Designing a minibinder against 2-phospho-L-lactate guanylyltransferase

The target is 2-phospho-L-lactate guanylyltransferase from Euryarchaeota. The site is a patch of strands, loops and a short stretch of helix, where hydrophobic side chains and accessible backbone sit among several acidic residues. All structures and outcomes here are computed, so better or worse binding means a predicted change in interface quality that no experiment has checked.

Target sequence: MVTFVSEMRIPVVIPYKPIQPKTRLSCILTDEEREDFAFMMLRDVVNAVKNAGCSPLILATAPVELDDVPVRILEEGLNETINGFCEGNDEPLAIVMADLALADRSAILTLLTSGGDLAIAPGRGGGTNAIYVRSAKMFQAQYYGMSYEKHVRYGTDAGLMVKIIDSFRLYCDIDEQDDLIEVFIHNTGYSREWLISHGFEIAMKKSRIGVKRPGYE

Starting binder, 63 residues: MRRYSLVYAAIRLAERVKAVTPDKELRRKRSAVYWRLAERIFKKKGTISDEDIERVFREARKV

Co-folded model of the target and the binder:
């Protein structure tokens, strides 16, 4: 007789684009480097999720392998897939974007412990960087395009207790060259090490620090 | 109660398949199978049982 025992942990869905990610970084990264760097950020987010005692699940647009983390390859839209996970599901669920390289255990726990039915961490430009729902069936995904407002409105219209998570580490997704200084300052994992090993340097520009990569202009 | 959502069932199946499938290409093929079968069961029944997980795991191993 074989006994398989494991504690039920909150699943955290991590949408991820392995192929041609982060196009706004093409000014300073090659195509292959954008894929590598996006993968380093994914590794850091997965570690933050695991360190918070949760079970990561990667929802990917193309094949990817990361340790023992389950991967679902998208065959339909992101919203449709997440809503399929939520339909009839009384269990808690979280969704955390793969480019939150600043996220750590404490930031994930802040998302999970708000006490509401639906916790929303906004992203820059009207997006949604993280979601926690106390019972998944209460949620309908409305990514992308002003999704923060859509998710808040959904929650209030459905009579849910909506909590807004004010967290710099969840708010600051890494999407553009100007974001990379935040990785140098706040990341202690794979993303920061990758930048250093690929020639990125801290630089001063009009009394503000930033990053540069010699040879890229 | 031994009832699983699709997501929890997939996590269990991933652990089981990983334990017996060291080759990553084969693991990917088996993953496609257990996702497809688990989704069918969940769509039909609204839940996944321990017996369902065992059956799906056995089918995935046939790959």
């Amino acid at each position: 007789m074989v006994t398989f025992v494991s504690e039920m942990r909150i699943p955290v869905v991590i949408p991820y684009k392995p192929i041609q990610p982060k196009t706004r970084l093409s000014c300073i990264l090659t195509d292959e480097e954008r894929e590598d760097f996006a993968f380093m950020m994914l590794r850091d987010v997965v570690n933050a999720v695991k360190n918070a005692g949760c079970s990561p699940l990667i929802l990917a647009t193309a094949p990817v392998e990361l340790d023992d983390v389950p991967v679902r390859i998208l065959e339909e839209g992101l919203n449709e897939t997440i809503n399929g996970f939520c339909e009839g599901n009384d269990e808690p669920l979280a969704i955390v974007m793969a480019d939150l390289a600043l996220a750590d255990r404490s930031a994930i726990l802040t998302l999970l412990t708000s006490g509401g039915d639906l916790a929303i961490a906004p992203g820059r430009g009207g997006g949604t960087n993280a979601i926690y729902v106390r019972s998944a069936k209460m949620f309908q995904a409305q990514y992308y395009g002003m999704s923060y407002e859509k998710h808040v409105r959904y929650g209030t219209d459905a009579g849910l207790m909506v909590k807004i998570i004010d967290s710099f580490r969840l708010y600051c997704d890494i999407d553009e060259q100007d974001d990379l200084i935040e990785v140098f300052i706040h990341n202690t994992g794979y993303s920061r090490e990758w930048l250093i090993s690929h020639g990125f340097e801290i630089a001063m520009k009009k009394s503000r620090i930033g990053v540069k990569r010699p040879g890229y202009e | 109660m031994r009832r699983y959502s699709l997501v929890y069932a997939a996590i269990r199946l991933a652990e089981r398949v990983k334990a017996v499938t060291p080759d990553k290409e084969l693991r990917r093929k088996r993953s496609a199978v257990y996702w497809r079968l688990a989704e069918r069961i969940f769509k039909k029944k609204g839940t996944i049982s321990d017996e369902d997980i065992e059956r799906v795991f056995r089918e995935a191993r046939k790959v």

The starting binder is the first baseline, and each candidate is built on, and compared with, the best design so far. From the binder's first helix, Leu6, Val7, Tyr8, Ile11 and Ala14 cover a surface that includes the target's Met8, Pro11, Pro70 and Phe85. Its second helix supplies Trp35, with charged residues on either side.

The first candidate, Ser5Thr/Tyr8Glu, is predicted to weaken binding. The binder's Tyr8 lies against the target's Met8, Arg9, Pro11 and Glu91 and hydrogen bonds to the Arg9 backbone. Glutamate gives all that up and puts a negative charge beside Glu91. In the loop before the helix, Thr5 still touches the target's Asn89 and Glu91 but lacks serine's hydrogen bond to Glu91. Lost packing and charge repulsion are plausible causes, though the two edits can't be separated.

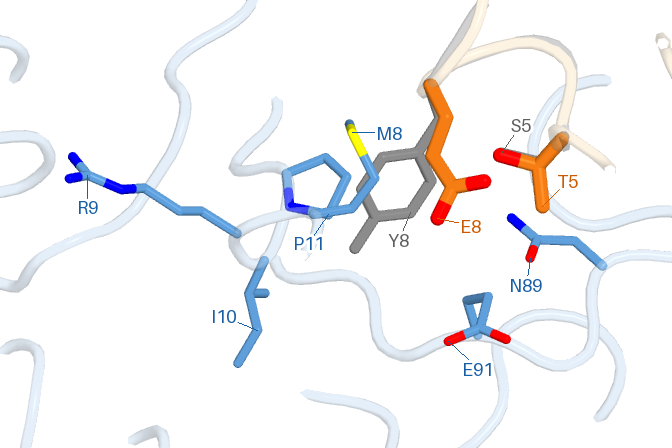
Ser5Thr/Tyr8Glu near the target's Met8, Arg9, Pro11, Asn89 and Glu91, with old side chains in gray, new ones in orange and target residues in blue. Only one of the repeated predictions is pictured each time, with dashes for its possible hydrogen bonds; some don't hold up in repeat predictions, and the text doesn't count them.

With Leu6Phe, predicted affinity falls sharply. The binder's Leu6 rests on the target's Phe85, and a second aromatic ring might seem a natural partner, but the model no longer places the binder with confidence. That leaves no reliable contacts to explain why this baseline takes the ring so poorly.

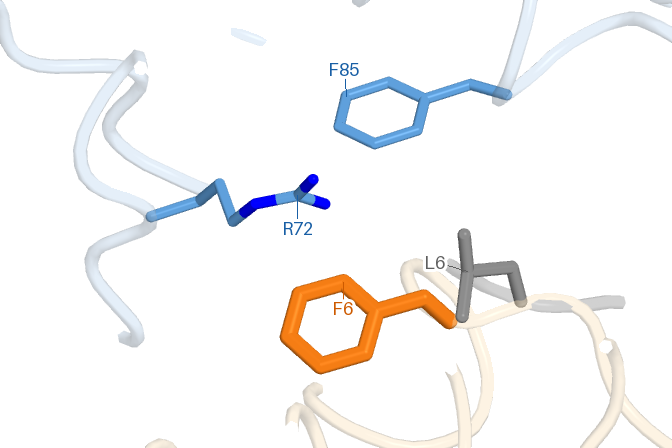
Leu6Phe beside the target's Arg72 and Phe85.

Tyr8Lys/Glu39Trp is predicted to diminish binding greatly, again without a dependable pose. Lysine could in principle pair with the target's Glu91, but it replaces a well-packed ring, while Trp39 removes the binder's salt bridge to the target's Arg72. Either could be responsible.

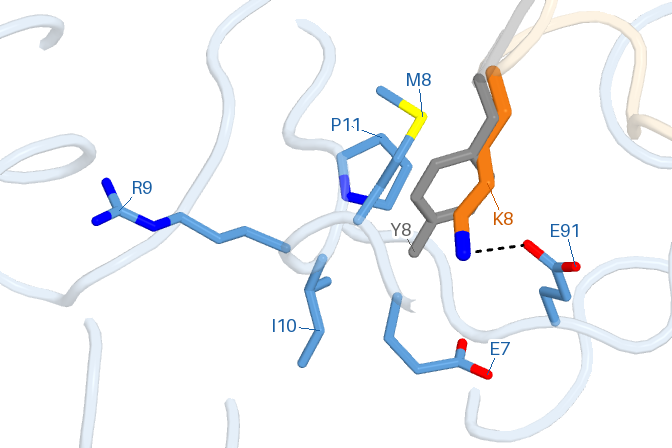
The Tyr8Lys edit, shown with the target's Met8, Arg9, Pro11 and Glu91.

Next comes Tyr4Ser/Ala14Val, for which predicted affinity drops steeply. The binder's Tyr4 leans on the target's Met8, and its Ala14 sits against Pro70. Serine offers much less surface than tyrosine, and branched valine is bulkier and less comfortable in a helix than alanine. With the complex so uncertain, both explanations remain guesses.

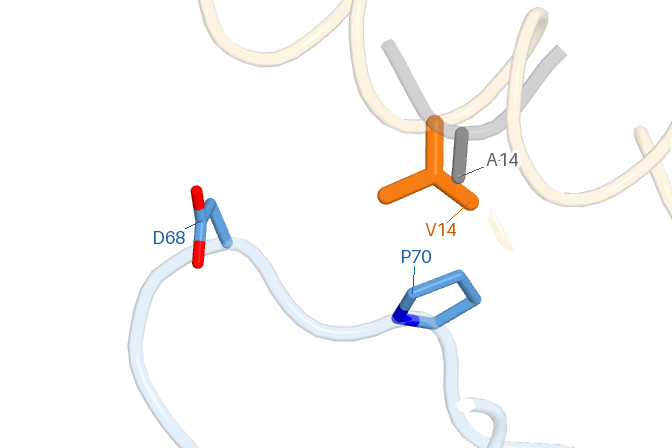
Ala14Val next to the target's Asp68 and Pro70.

Glu15Arg/Glu39Ala is predicted to weaken binding severely, and no convincing docked arrangement emerges. The binder's Glu15 has no consistent target contact, whereas Glu39 pairs with the target's Arg72. Two candidates lacking that salt bridge have now fared badly, which suggests it matters, although each carries another edit.

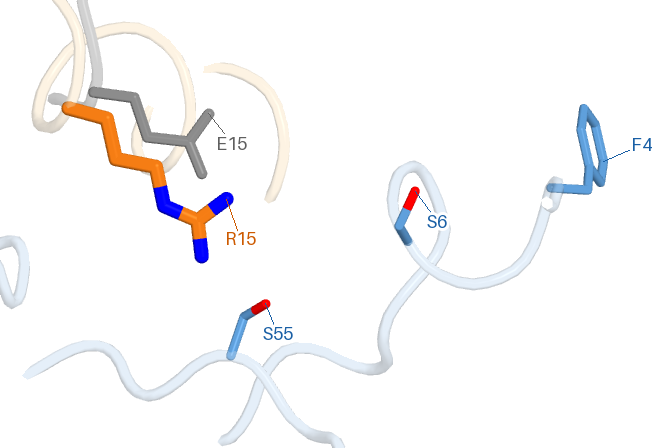
The Glu15Arg edit, with the target's Phe4, Ser6 and Ser55.

Ser5Lys on its own brings a large fall in predicted affinity. The binder's Ser5 fits against the target's Asn89 and hydrogen bonds to Glu91. Lysine has the complementary charge for that glutamate, yet the binder's placement becomes unreliable. Perhaps a compact side chain matters more than charge at the entrance to this helix.

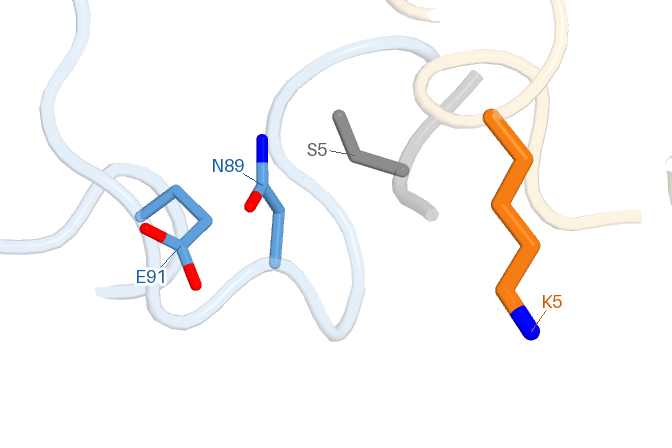
Ser5Lys alongside the target's Asn89 and Glu91.

Arg27Asn is predicted to strengthen binding. Arg27, on the binder's second helix, forms a salt bridge with the target's Glu65, which the shorter, neutral asparagine only grazes. The contacts don't explain the gain, but they do show that this particular ion pair is dispensable. Asn27 joins the baseline.

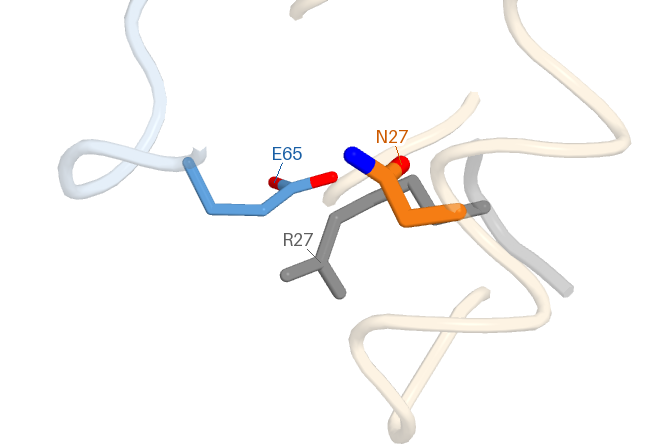
Arg27Asn near the target's Glu65.

For Ser5Val/Arg12Phe, predicted affinity falls a long way and the pose becomes uncertain. Valine has no hydroxyl to offer the target's Glu91, as the binder's Ser5 does, and Arg12 has no steady partner on the target. Ser5Lys makes position 5 the natural suspect, but swapping a charged helix residue for a hydrophobic ring may also do harm.

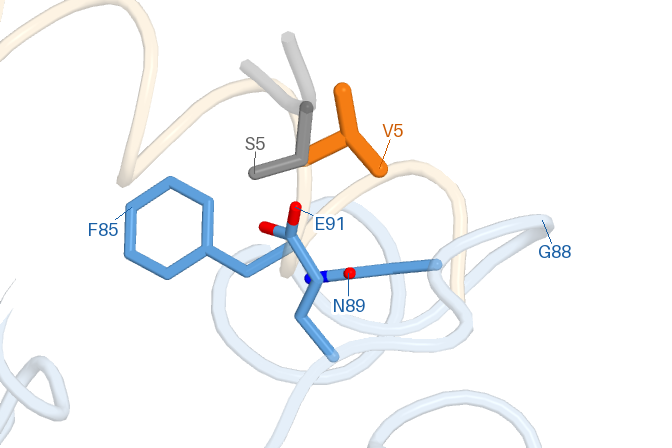
Ser5Val, laid onto the earlier design's pose, with the target's Phe85, Gly88, Asn89 and Glu91.

Leu6Gly is predicted to diminish binding drastically. It removes the binder side chain that rests on the target's Phe85, and no trustworthy complex remains. Glycine also tends to loosen helices, so the cost may come from both lost packing and a floppier first turn.

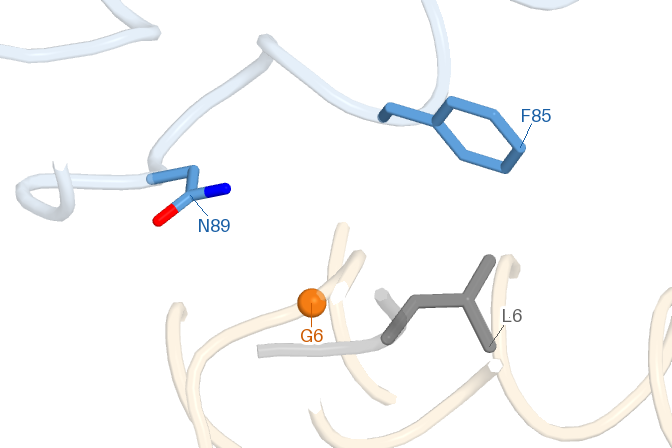
Leu6Gly by the target's Phe85 and Asn89.

Predicted affinity plunges with Trp35Phe. The binder's Trp35 spans the target's Leu57, Arg72 and Phe85 and hydrogen bonds to the backbone of Val71. Phenylalanine is still aromatic, but it is smaller and has no ring NH to donate. The model can't settle on a pose for it, so the likely reading is that this spot needs the indole's size, its hydrogen bond, or both.

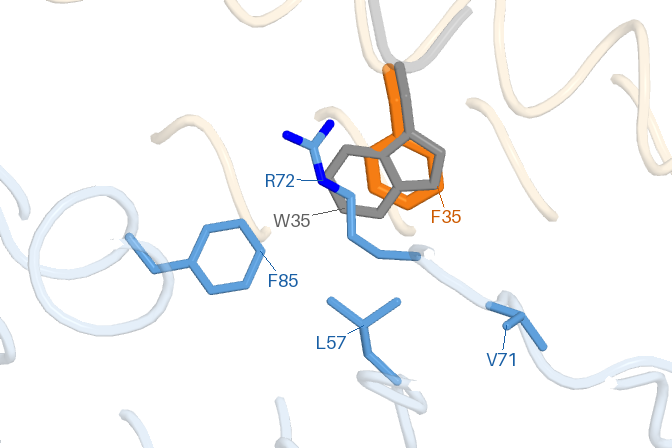
Trp35Phe among the target's Leu57, Val71, Arg72 and Phe85.

Leu6Phe/Tyr8Arg is predicted to boost binding. The binder's Arg8 keeps tyrosine's packing on the target's Met8, Pro11 and Glu91 and its hydrogen bond to the Arg9 backbone, and adds a salt bridge to Glu91. Phe6 keeps the contact with the target's Phe85 and also reaches Arg72. The gain comes even though the binder's Ser5 eases away from the target's Asn89 and its Glu39 ends up near the like-charged Glu76.

Leu6Phe alone did very poorly in the starting design, so its effect appears to depend on context, here Arg8, Asn27 or both. Arginine's long chain and flat, charged tip seem well suited to standing in for tyrosine beside an acid, but Tyr8Arg is never tested alone. Both edits go into the baseline.

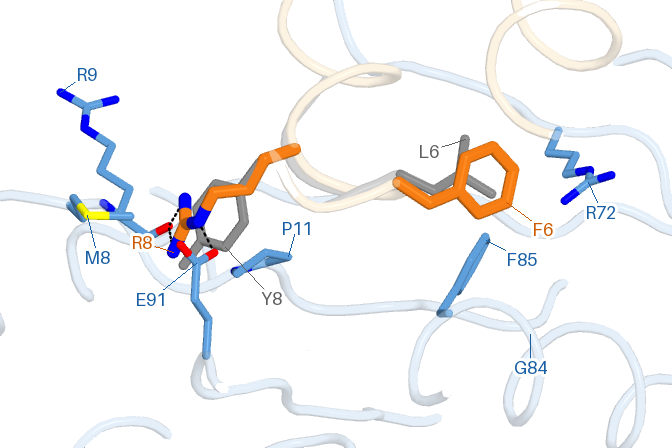
Leu6Phe/Tyr8Arg with the target's Met8, Arg9, Pro11, Arg72, Phe85 and Glu91.

Ser5Asn is predicted to weaken binding markedly. In this baseline the binder's Ser5 only brushes the target's Asn89 and Glu91, whereas asparagine presses on Asn89 and hydrogen bonds to it. Meanwhile the binder's Arg8 loses its packing on Glu91, and Ser31 loses a hydrogen bond to the target's Val71 backbone. The larger side chain may shift the whole binder, at a cost that new bonds from its Lys18 to the target's backbone don't repay.

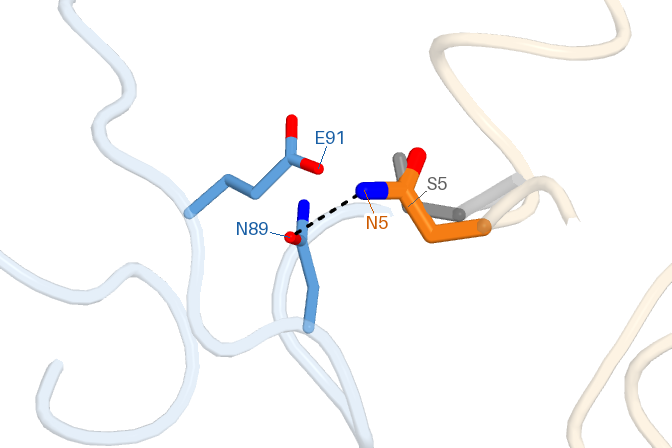
Ser5Asn facing the target's Asn89 and Glu91.

With Ala14Ser, predicted affinity falls. Both side chains touch the target's Pro70, but a hydroxyl is probably a poorer match for that nonpolar ring than a bare methyl. The binder's Ser5 and Lys18 pick up hydrogen bonds, while its Phe6 loses contact with the target's Arg72. Once more, extra polar contacts don't add up to a better design.

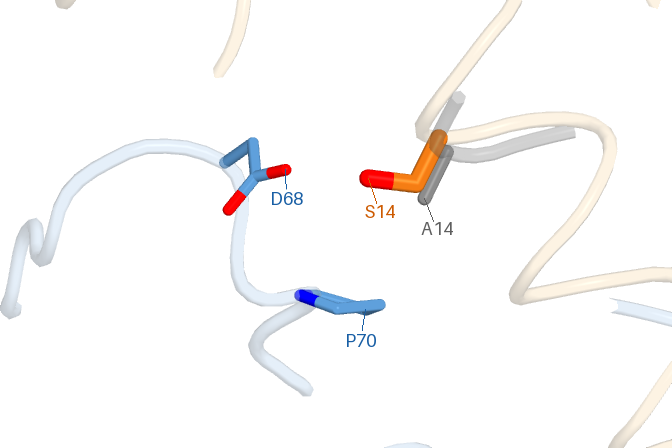
Ala14Ser close to the target's Asp68 and Pro70.

Phe42Tyr/Lys45Arg is predicted to strengthen binding. Phe42, on the binder's second helix, makes only glancing contact with the target's Glu87 and Gly88, and tyrosine's added hydroxyl reaches the Glu87 backbone to form a hydrogen bond. Neither lysine nor arginine at binder position 45 contacts the target steadily. Tyr42 is therefore the likelier contributor, though it isn't isolated, and the pair is carried forward.

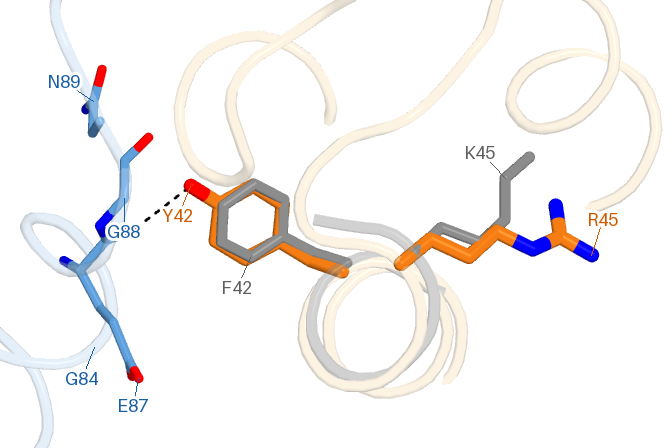
Phe42Tyr/Lys45Arg, with the target's Gly84, Glu87, Gly88 and Asn89.

Arg8Asn/Tyr42Arg lowers predicted affinity substantially. The binder's Asn8 still touches the target's Met8 and hydrogen bonds to Glu91, but it loses the packing on Pro11, the bond to the Arg9 backbone and the salt bridge, presumably because it is short and neutral. Arg42 trades tyrosine's backbone hydrogen bond for a salt bridge with the target's Glu87. The binder's Phe6 also lets go of the target's Arg72, and Ser31 of the Val71 backbone, so the losses spread beyond the two edited positions.

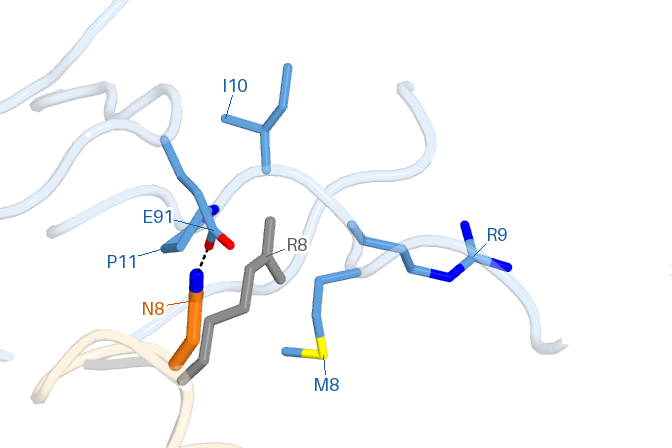
The Arg8Asn edit, beside the target's Met8, Arg9, Pro11 and Glu91.

The best design overall is the starting binder with Leu6Phe/Tyr8Arg/Arg27Asn/Phe42Tyr/Lys45Arg. Its interface is modelled with confidence, and it is predicted to bind far better than the start.

Final binder: MRRYSFVRAAIRLAERVKAVTPDKELNRKRSAVYWRLAERIYKKRGTISDEDIERVFREARKV

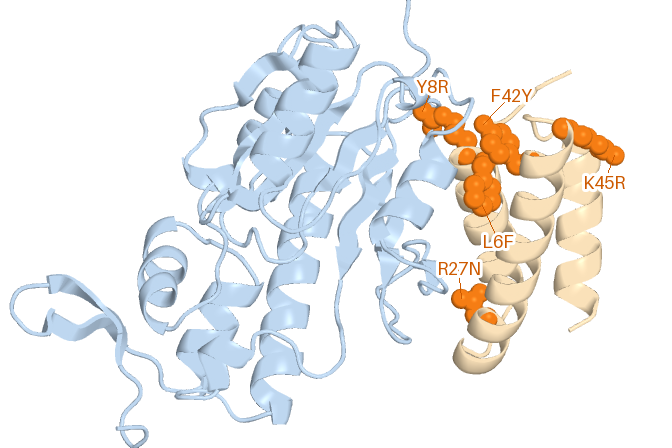
The whole final complex, with the target in pale blue, the binder in pale orange and side chains that differ from the start as orange spheres.

For this target, the predictions favor a hydrophobic center held in place by hydrogen bonds to the target's backbone. Binder position 35 calls for tryptophan, which covers the target's Leu57, Arg72 and Phe85 and, along with binder Ser31, bonds to the Val71 backbone. Position 6 needs a hydrophobic side chain on Phe85, with phenylalanine succeeding only in the presence of Arg8 and Asn27. The binder's Val7 and Ile11 cover the target's Pro11, and a small, nonpolar Ala14 suits Pro70.

Around that center, the predictions favor a side chain at binder position 8 that can both pack on the target's Met8 and Pro11 and bond to the Arg9 backbone, with arginine also pairing with Glu91. They support keeping binder Glu39 opposite the target's Arg72, using Tyr42 to reach the Glu87 backbone, and choosing asparagine over arginine at 27. They argue against anything larger than serine at 5, glycine at 6, a short or acidic residue at 8, and a smaller ring at 35. Avoid chasing a new salt bridge or hydrogen bond when it costs the packing already in place.